# Substitutions in a minibinder against Mutator protein

The target was Mutator protein, or possibly one domain of it.

Target sequence: MAQNGIVLVVSVSIFKDGEVLMIKENKPSAMNKWNFPSGRIESGEDILYAARREVKEETGFDVELTTTTGIYNFISSAGNQVVLFHFTGEVTGGSLDIKEDEIIDCKWVNMSDLVNFDNEELRDAGVIKQIGNSLVNKSFYSVNIFNQQLGK

Starting minibinder, 92 residues: SDLLELLERVEEKIREFLRNRVLEPKEIRAGDYEAVLKPVDPNKNMLIVRPRDRSNERAIMFRAGEEKERVYDFGPYRLRIKGGEARVERIN

Structure prediction before any mutation:
Amino acid sequence: MAQNGIVLVVSVSIFKDGEVLMIKENKPSAMNKWNFPSGRIESGEDILYAARREVKEETGFDVELTTTTGIYNFISSAGNQVVLFHFTGEVTGGSLDIKEDEIIDCKWVNMSDLVNFDNEELRDAGVIKQIGNSLVNKSFYSVNIFNQQLGK
Amino acid sequence: SDLLELLERVEEKIREFLRNRVLEPKEIRAGDYEAVLKPVDPNKNMLIVRPRDRSNERAIMFRAGEEKERVYDFGPYRLRIKGGEARVERIN
Repeated sequence: MAQNGIVLVVSVSIFKDGEVLMIKENKPSAMNKWNFPSGRIESGEDILYAARREVKEETGFDVELTTTTGIYNFISSAGNQVVLFHFTGEVTGGSLDIKEDEIIDCKWVNMSDLVNFDNEELRDAGVIKQIGNSLVNKSFYSVNIFNQQLGK
Repeated sequence: SDLLELLERVEEKIREFLRNRVLEPKEIRAGDYEAVLKPVDPNKNMLIVRPRDRSNERAIMFRAGEEKERVYDFGPYRLRIKGGEARVERIN
């Protein structure tokens, strides 16, 4: 049997006043690592909806997804192949409220601080910095490339 | 500064929670800053620190009875939480 499935993940850079929201996880496999709000796409779930859901669950914020910086295909620090769909978003409602036990810190970070994180502080630093570079360079594409055809 | 004054008062309330498991939410203000402590259960508390206009707020979670030190930086200040103790210090 195969234990090597590809993990599908959504990730969102949430902007407010020119800063981006970062969350810090503290779990056995990722002790004290900063990341963007992110999580697995669930079975039967629309991709854009999954992105908004993960933001709400992890941060308490409602967001409007504005762009995508693209798709990132990598081997995570946990050893899984991950295909990550990254979006940018703006806060449209809600308030900061950490609900998940493994999230211990949540803060707004300016763009210069984002690109200058020490690699040891980041979960999958290569990918986070690649995303950070895309944000700085404004490598933004329309979210309309994601068609909502999952089911009727 | 207003942020240091806020954090020093927060420090006292964190110690109350760590030692006495106080479950009352706390709200603290100092100048243009405010903090909210929201106990989740007897072992877990959430601290929100924010400007009064709620821009660029920060939230952290900490637990009572935890032996490992948790360290959180708030601008030029550092909050350390371990066991029954909490303290605020200036970074460098």

The site comprised a target strand, I104 to W108, and the preceding loop, where hydrophobic L96 and I98 lay among acidic residues. Binder strand 4 paired with the target strand through backbone hydrogen bonds, from A59 to target C106 and from M61 to target I104. Binder K44 and R58 formed salt bridges with target D101 and D105, respectively.

All structures and outcomes were computed, and no binder was made or assayed. Each variant was built from the best design so far, the incumbent. Residues belong to the binder unless marked as the target's.

## 1. M46→S/I48→S

Predicted summary for M46→S/I48→S: a setback. On strand 3, M46 had rested against target I98, and I48 had grazed target L96. The variant had no reliable bound pose, perhaps because two small serines could not cover this hydrophobic patch.

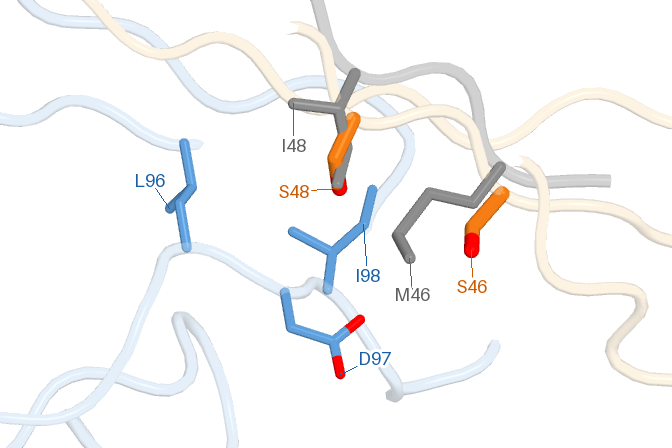
M46→S/I48→S beside target L96, D97 and I98, with old side chains gray, new ones orange and target residues blue. Each close-up shows one of several predicted models, with close polar atoms joined by dashes; the text goes by what most predictions agree on, which may be fewer bonds.

## 2. N20→R/V22→E

The modelled interface of N20→R/V22→E was likely better than the incumbent's. Neither position 20 in helix 1 nor loop position 22 touched the target consistently, before or after, so the contacts did not explain the gain. Both substitutions were carried forward.

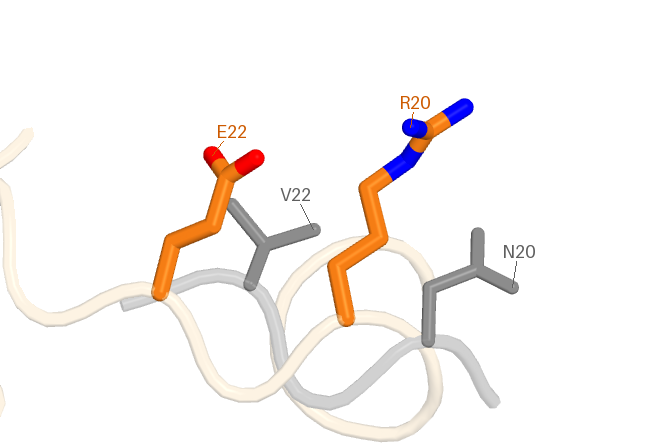
N20→R/V22→E, with no target residue near enough to draw.

## 3. N56→T/A59→L

Variant N56→T/A59→L was predicted to lower affinity sharply. Loop residue N56 had only brushed target E19 and W108, whereas A59 had nestled against target L96 and I98 within the strand pairing. No dependable complex emerged. Leucine may have fitted less easily there, although its effect was not isolated.

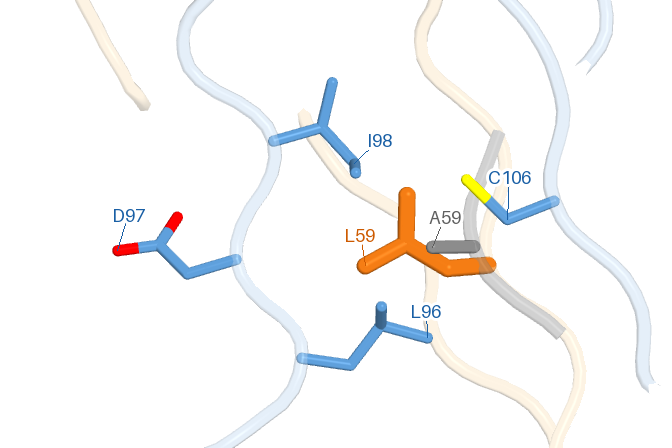
A59→L beside target L96, D97, I98 and C106.

## 4. N56→E/M61→R

Predicted summary for N56→E/M61→R: a large setback. M61 had lain against target I98 and I104, and N56 near target E19. The variant could not be placed with confidence. Glutamate may have been repelled by target E19, but either substitution could have been responsible.

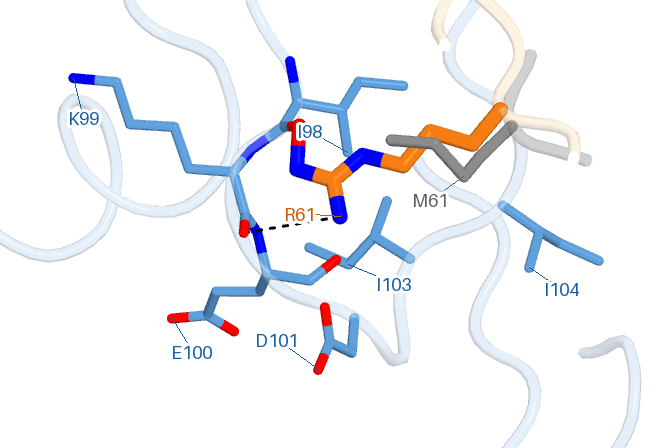
M61→R beside target I98, D101 and I104.

## 5. R58→E/M61→L

The computed interface of R58→E/M61→L was likely far worse than the incumbent's. R58 on strand 4 had lain across target D105 and K107, and no convincing pose remained. Reversing its charge plausibly turned the salt bridge with target D105 into repulsion. Branched leucine may also have fitted target I98 and I104 less well than flexible methionine.

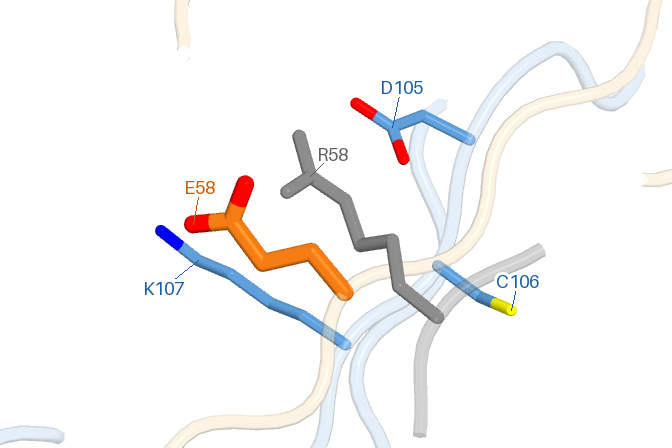
R58→E beside target D105, C106 and K107.

## 6. E57→Q/R70→T

Variant E57→Q/R70→T was expected to bind much more weakly. Loop residue E57 had contacted target L96, and R70 on strand 5 had reached target I104. The bound arrangement became uncertain, leaving it unclear whether the lost charges or threonine's shorter reach mattered.

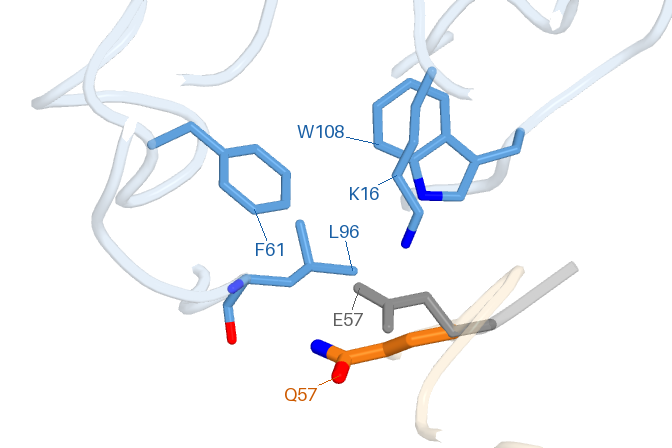
E57→Q, laid onto the earlier design's pose, beside target K16, F61, L96 and W108.

## 7. M46→Q/M61→R

Predicted summary for M46→Q/M61→R: a large improvement. Q46 retained the packing against target I98 and added hydrogen bonds to target D97 and the I98 backbone. R61 kept methionine's packing and strand pairing, hydrogen-bonded to the target I98 backbone, and formed a salt bridge with target D101. Nearby, K38 gained a salt bridge with target D97, and K44 settled against target D101.

Both new side chains apparently suited this mixed loop, their carbon stems covering hydrophobic surface while their polar tips met acids and backbone. Because M61→R had fared poorly in variant 4, its value seemed to depend on the accompanying substitution. The pair was carried forward.

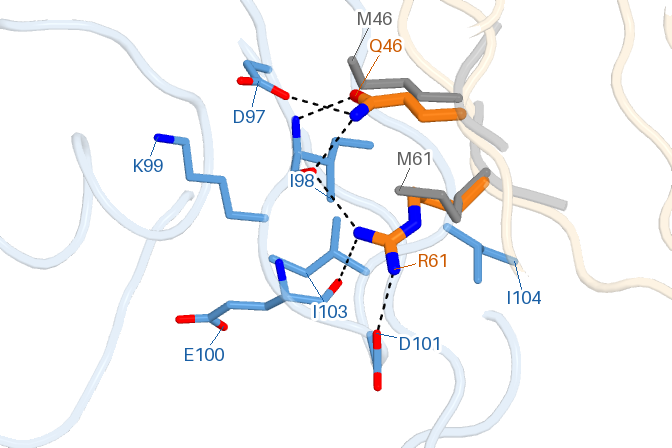
M46→Q/M61→R beside target D97, I98, D101 and I104.

## 8. R9→L/E85→K

The modelled interface of R9→L/E85→K was likely far worse than the new incumbent's. Position 9 in helix 1 and position 85 on strand 7 made no lasting target contact in either design. R61 lost its hydrogen bond to the target I98 backbone, suggesting an indirect effect of unknown origin.

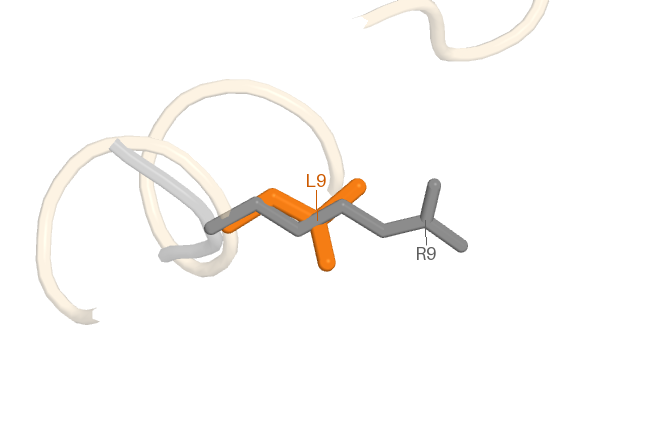
R9→L, with no target residue within drawing range.

## 9. R54→D/R58→Y

Variant R54→D/R58→Y was predicted to be strongly affinity-lowering. The backbone of loop residue R54 had hydrogen-bonded to target K16. R58 had paired with target D105, despite sitting near the like charge of target K107. No reliable pose was found, possibly because tyrosine could not replace that salt bridge, though aspartate may also have disturbed the binder's loop.

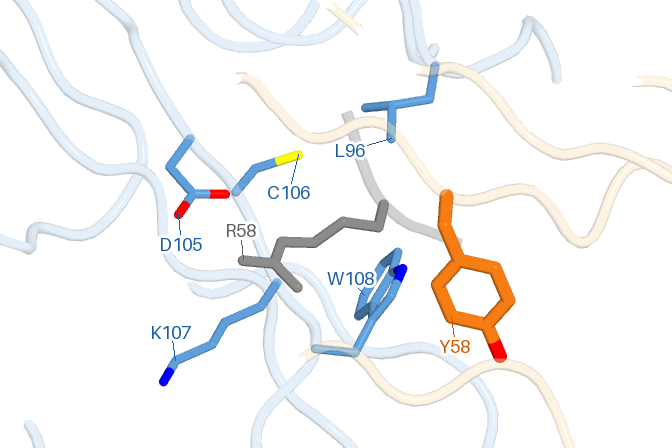
R58→Y beside target D105, K107 and W108.

## 10. I48→T/N56→E

Predicted summary for I48→T/N56→E: a large setback. T48 skimmed target L96 as isoleucine had, but E56 brought a negative charge close to target E19. R70 gained a hydrogen bond to target N32, while K44 lost its packing against target D101. Repulsion between the glutamates was a plausible cause, consistent with variant 4.

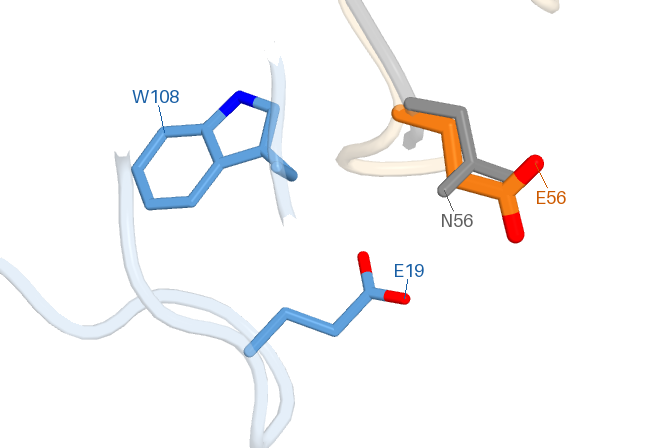
N56→E beside target E19 and W108.

## 11. R61→W/R70→W

The computed interface of R61→W/R70→W was likely much poorer than the incumbent's. R61 had engaged target I98, D101 and I104, while R70 had only grazed target N26 and I104. The variant had no trustworthy pose. Tryptophan could not supply the salt bridge to target D101, and its rigid rings may have crowded the site.

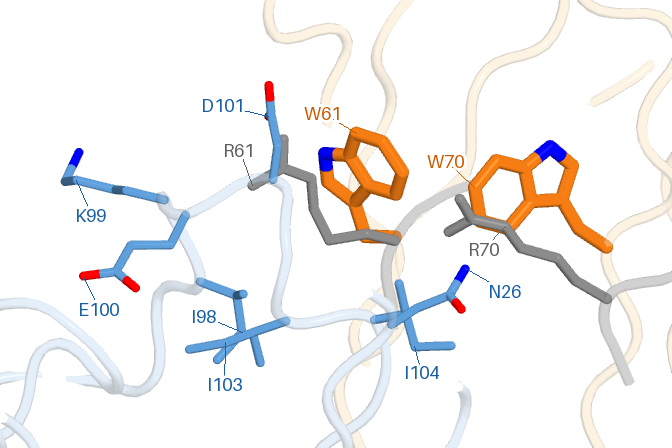
R61→W/R70→W beside target N26, I98, D101 and I104.

## 12. A59→N/R61→L

Variant A59→N/R61→L was expected to lose much of the incumbent's affinity. Both strand-pairing residues changed, and no secure placement remained. Asparagine presumably brought a polar amide against target L96 and I98, while leucine lacked the charged tip that had reached target D101.

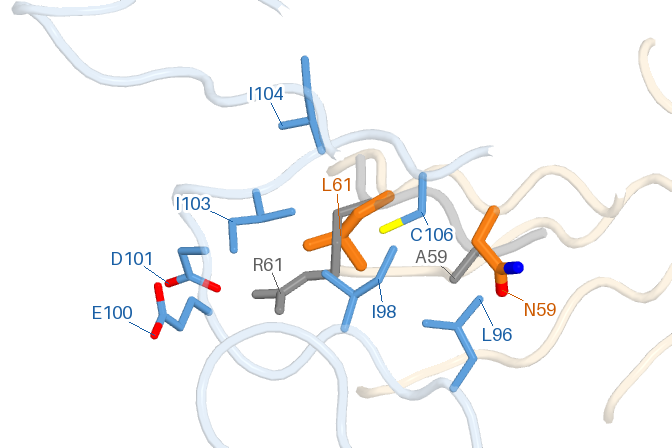
A59→N/R61→L beside target L96, I98, D101, I104 and C106.

## 13. R50→N/A59→V

Predicted summary for R50→N/A59→V: a large setback. R50 on strand 3 had hydrogen-bonded to the target L96 backbone, next to where A59 packed. The complex could not be modelled reliably. Asparagine may have been too short for that bond, or branched valine too broad for alanine's space.

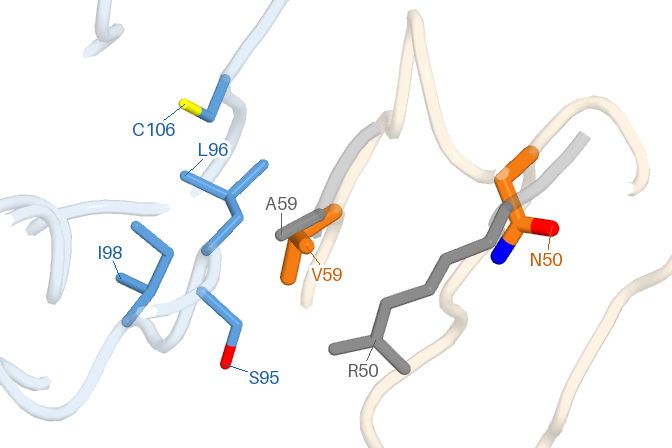
R50→N/A59→V beside target S95, L96, I98 and C106.

## 14. K38→L/Q46→M

The modelled interface of K38→L/Q46→M was likely far worse than the incumbent's. K38 on strand 2 and Q46 had both held target D97, through a salt bridge and a hydrogen bond, respectively. No convincing pose survived, suggesting that this acid needed polar partners in a design carrying R61.

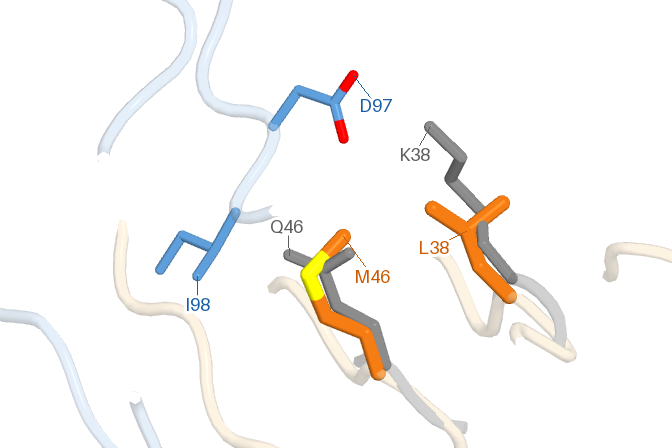
K38→L/Q46→M beside target D97 and I98.

## 15. Q46→V/N56→T

Variant Q46→V/N56→T was predicted to lower affinity greatly. V46 still touched target I98 but lost glutamine's hydrogen bonds, while T56 kept the faint contacts of asparagine. R61 stopped packing against target I98 and gained a bond to the target I103 backbone. I48 met target D97, and D41 approached the like charge of target D101. Packing alone at position 46 therefore appeared insufficient.

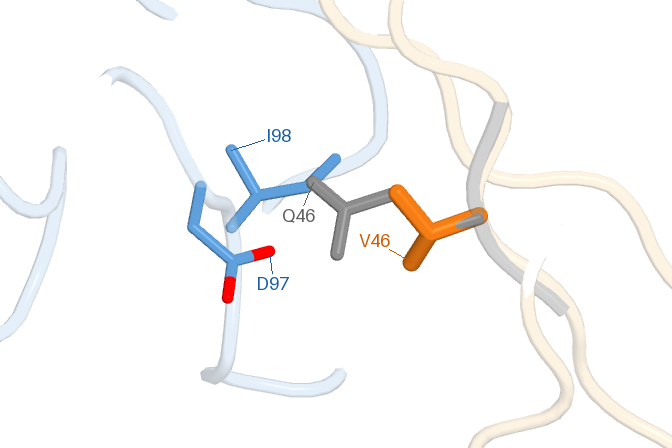
Q46→V beside target D97 and I98.

## 16. E57→N/R70→Y

Predicted summary for E57→N/R70→Y: a large setback. In the incumbent, E57 formed a salt bridge with target K16, lay against target L96 and W108, and hydrogen-bonded to that tryptophan. N57 made only a backbone hydrogen bond to target W108, and Y70 lost arginine's light contacts. Glutamate's charge and reach seemed the greater loss.

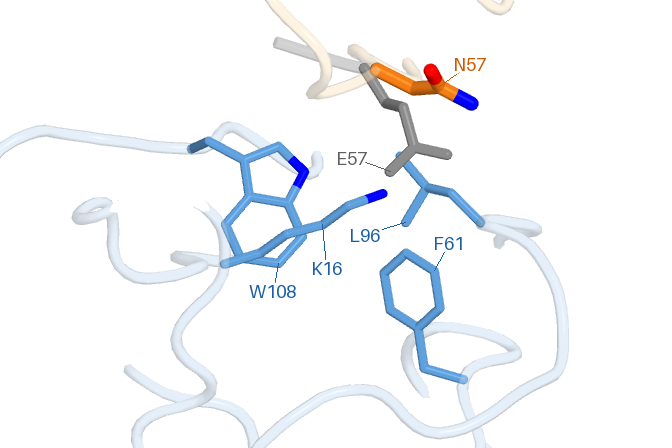
E57→N beside target K16, F61, L96 and W108.

## 17. A59→L/K68→L

The computed interface of A59→L/K68→L was likely worse than the incumbent's. L59 preserved alanine's packing and strand pairing, and loop position 68 still brushed target M31. However, K38 and Q46 lost their bonds to target D97, and K44 its packing against target D101. The extra bulk at 59 may have nudged the target loop away from these partners.

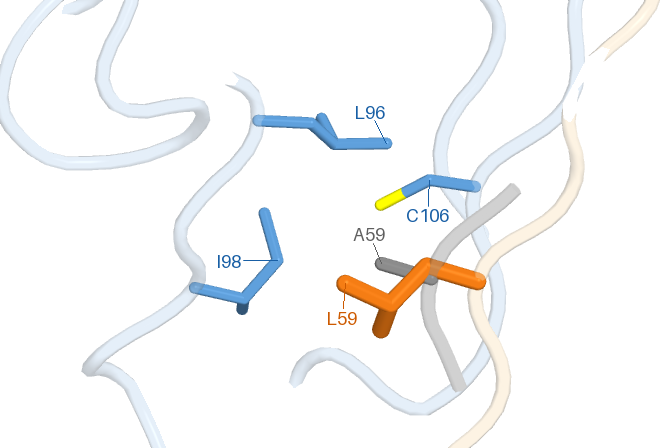
A59→L beside target L96, I98 and C106.

## 18. S55→W/R70→Y

Variant S55→W/R70→Y was predicted to be strongly affinity-lowering. Loop residue S55 had made no persistent contact, whereas W55 leaned on target K16 and formed a backbone hydrogen bond to target W108. Y72 also gained a bond to the target I104 backbone. Against this, Y70 lost touch with the target, and K44 no longer packed against target D101. The contacts did not clearly explain so large a decline, although R70→Y was shared with variant 16.

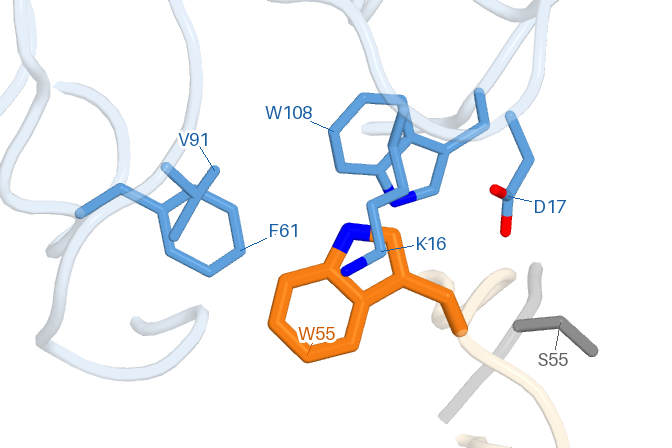
S55→W beside target K16, D17 and W108.

## The final design and what the target favored

The best design was variant 7, carrying N20→R/V22→E/M46→Q/M61→R. It was predicted to be far better than the start, with a confidently modelled interface.

Final sequence: SDLLELLERVEEKIREFLRRRELEPKEIRAGDYEAVLKPVDPNKNQLIVRPRDRSNERAIRFRAGEEKERVYDFGPYRLRIKGGEARVERIN

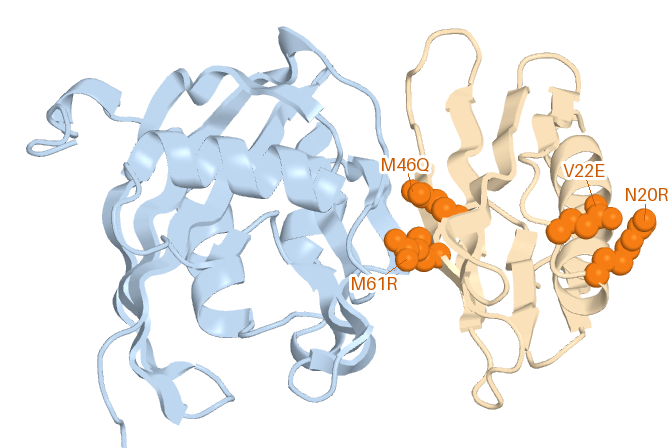
The whole final complex, with the target pale blue, the binder pale orange and side chains differing from the start as orange spheres.

The predictions favored pairing strand 4 with target I104 and C106, using a small alanine at 59 and an arginine at 58 for target D105, against which I60 and Y72 also packed. At the target loop, they favored long side chains combining packing with polar bonds: Q46 and R61 together over target I98, supported by K38 at target D97, K44 at target D101 and R50 at the target L96 backbone. Glutamate at 57 suited target K16 and W108.

They disfavored variants with larger residues at 59, acids at 56 or 58, nonpolar replacements for Q46 or R61, or loss of E57 or R70. Because substitutions came in pairs, these preferences for single positions remained inferences.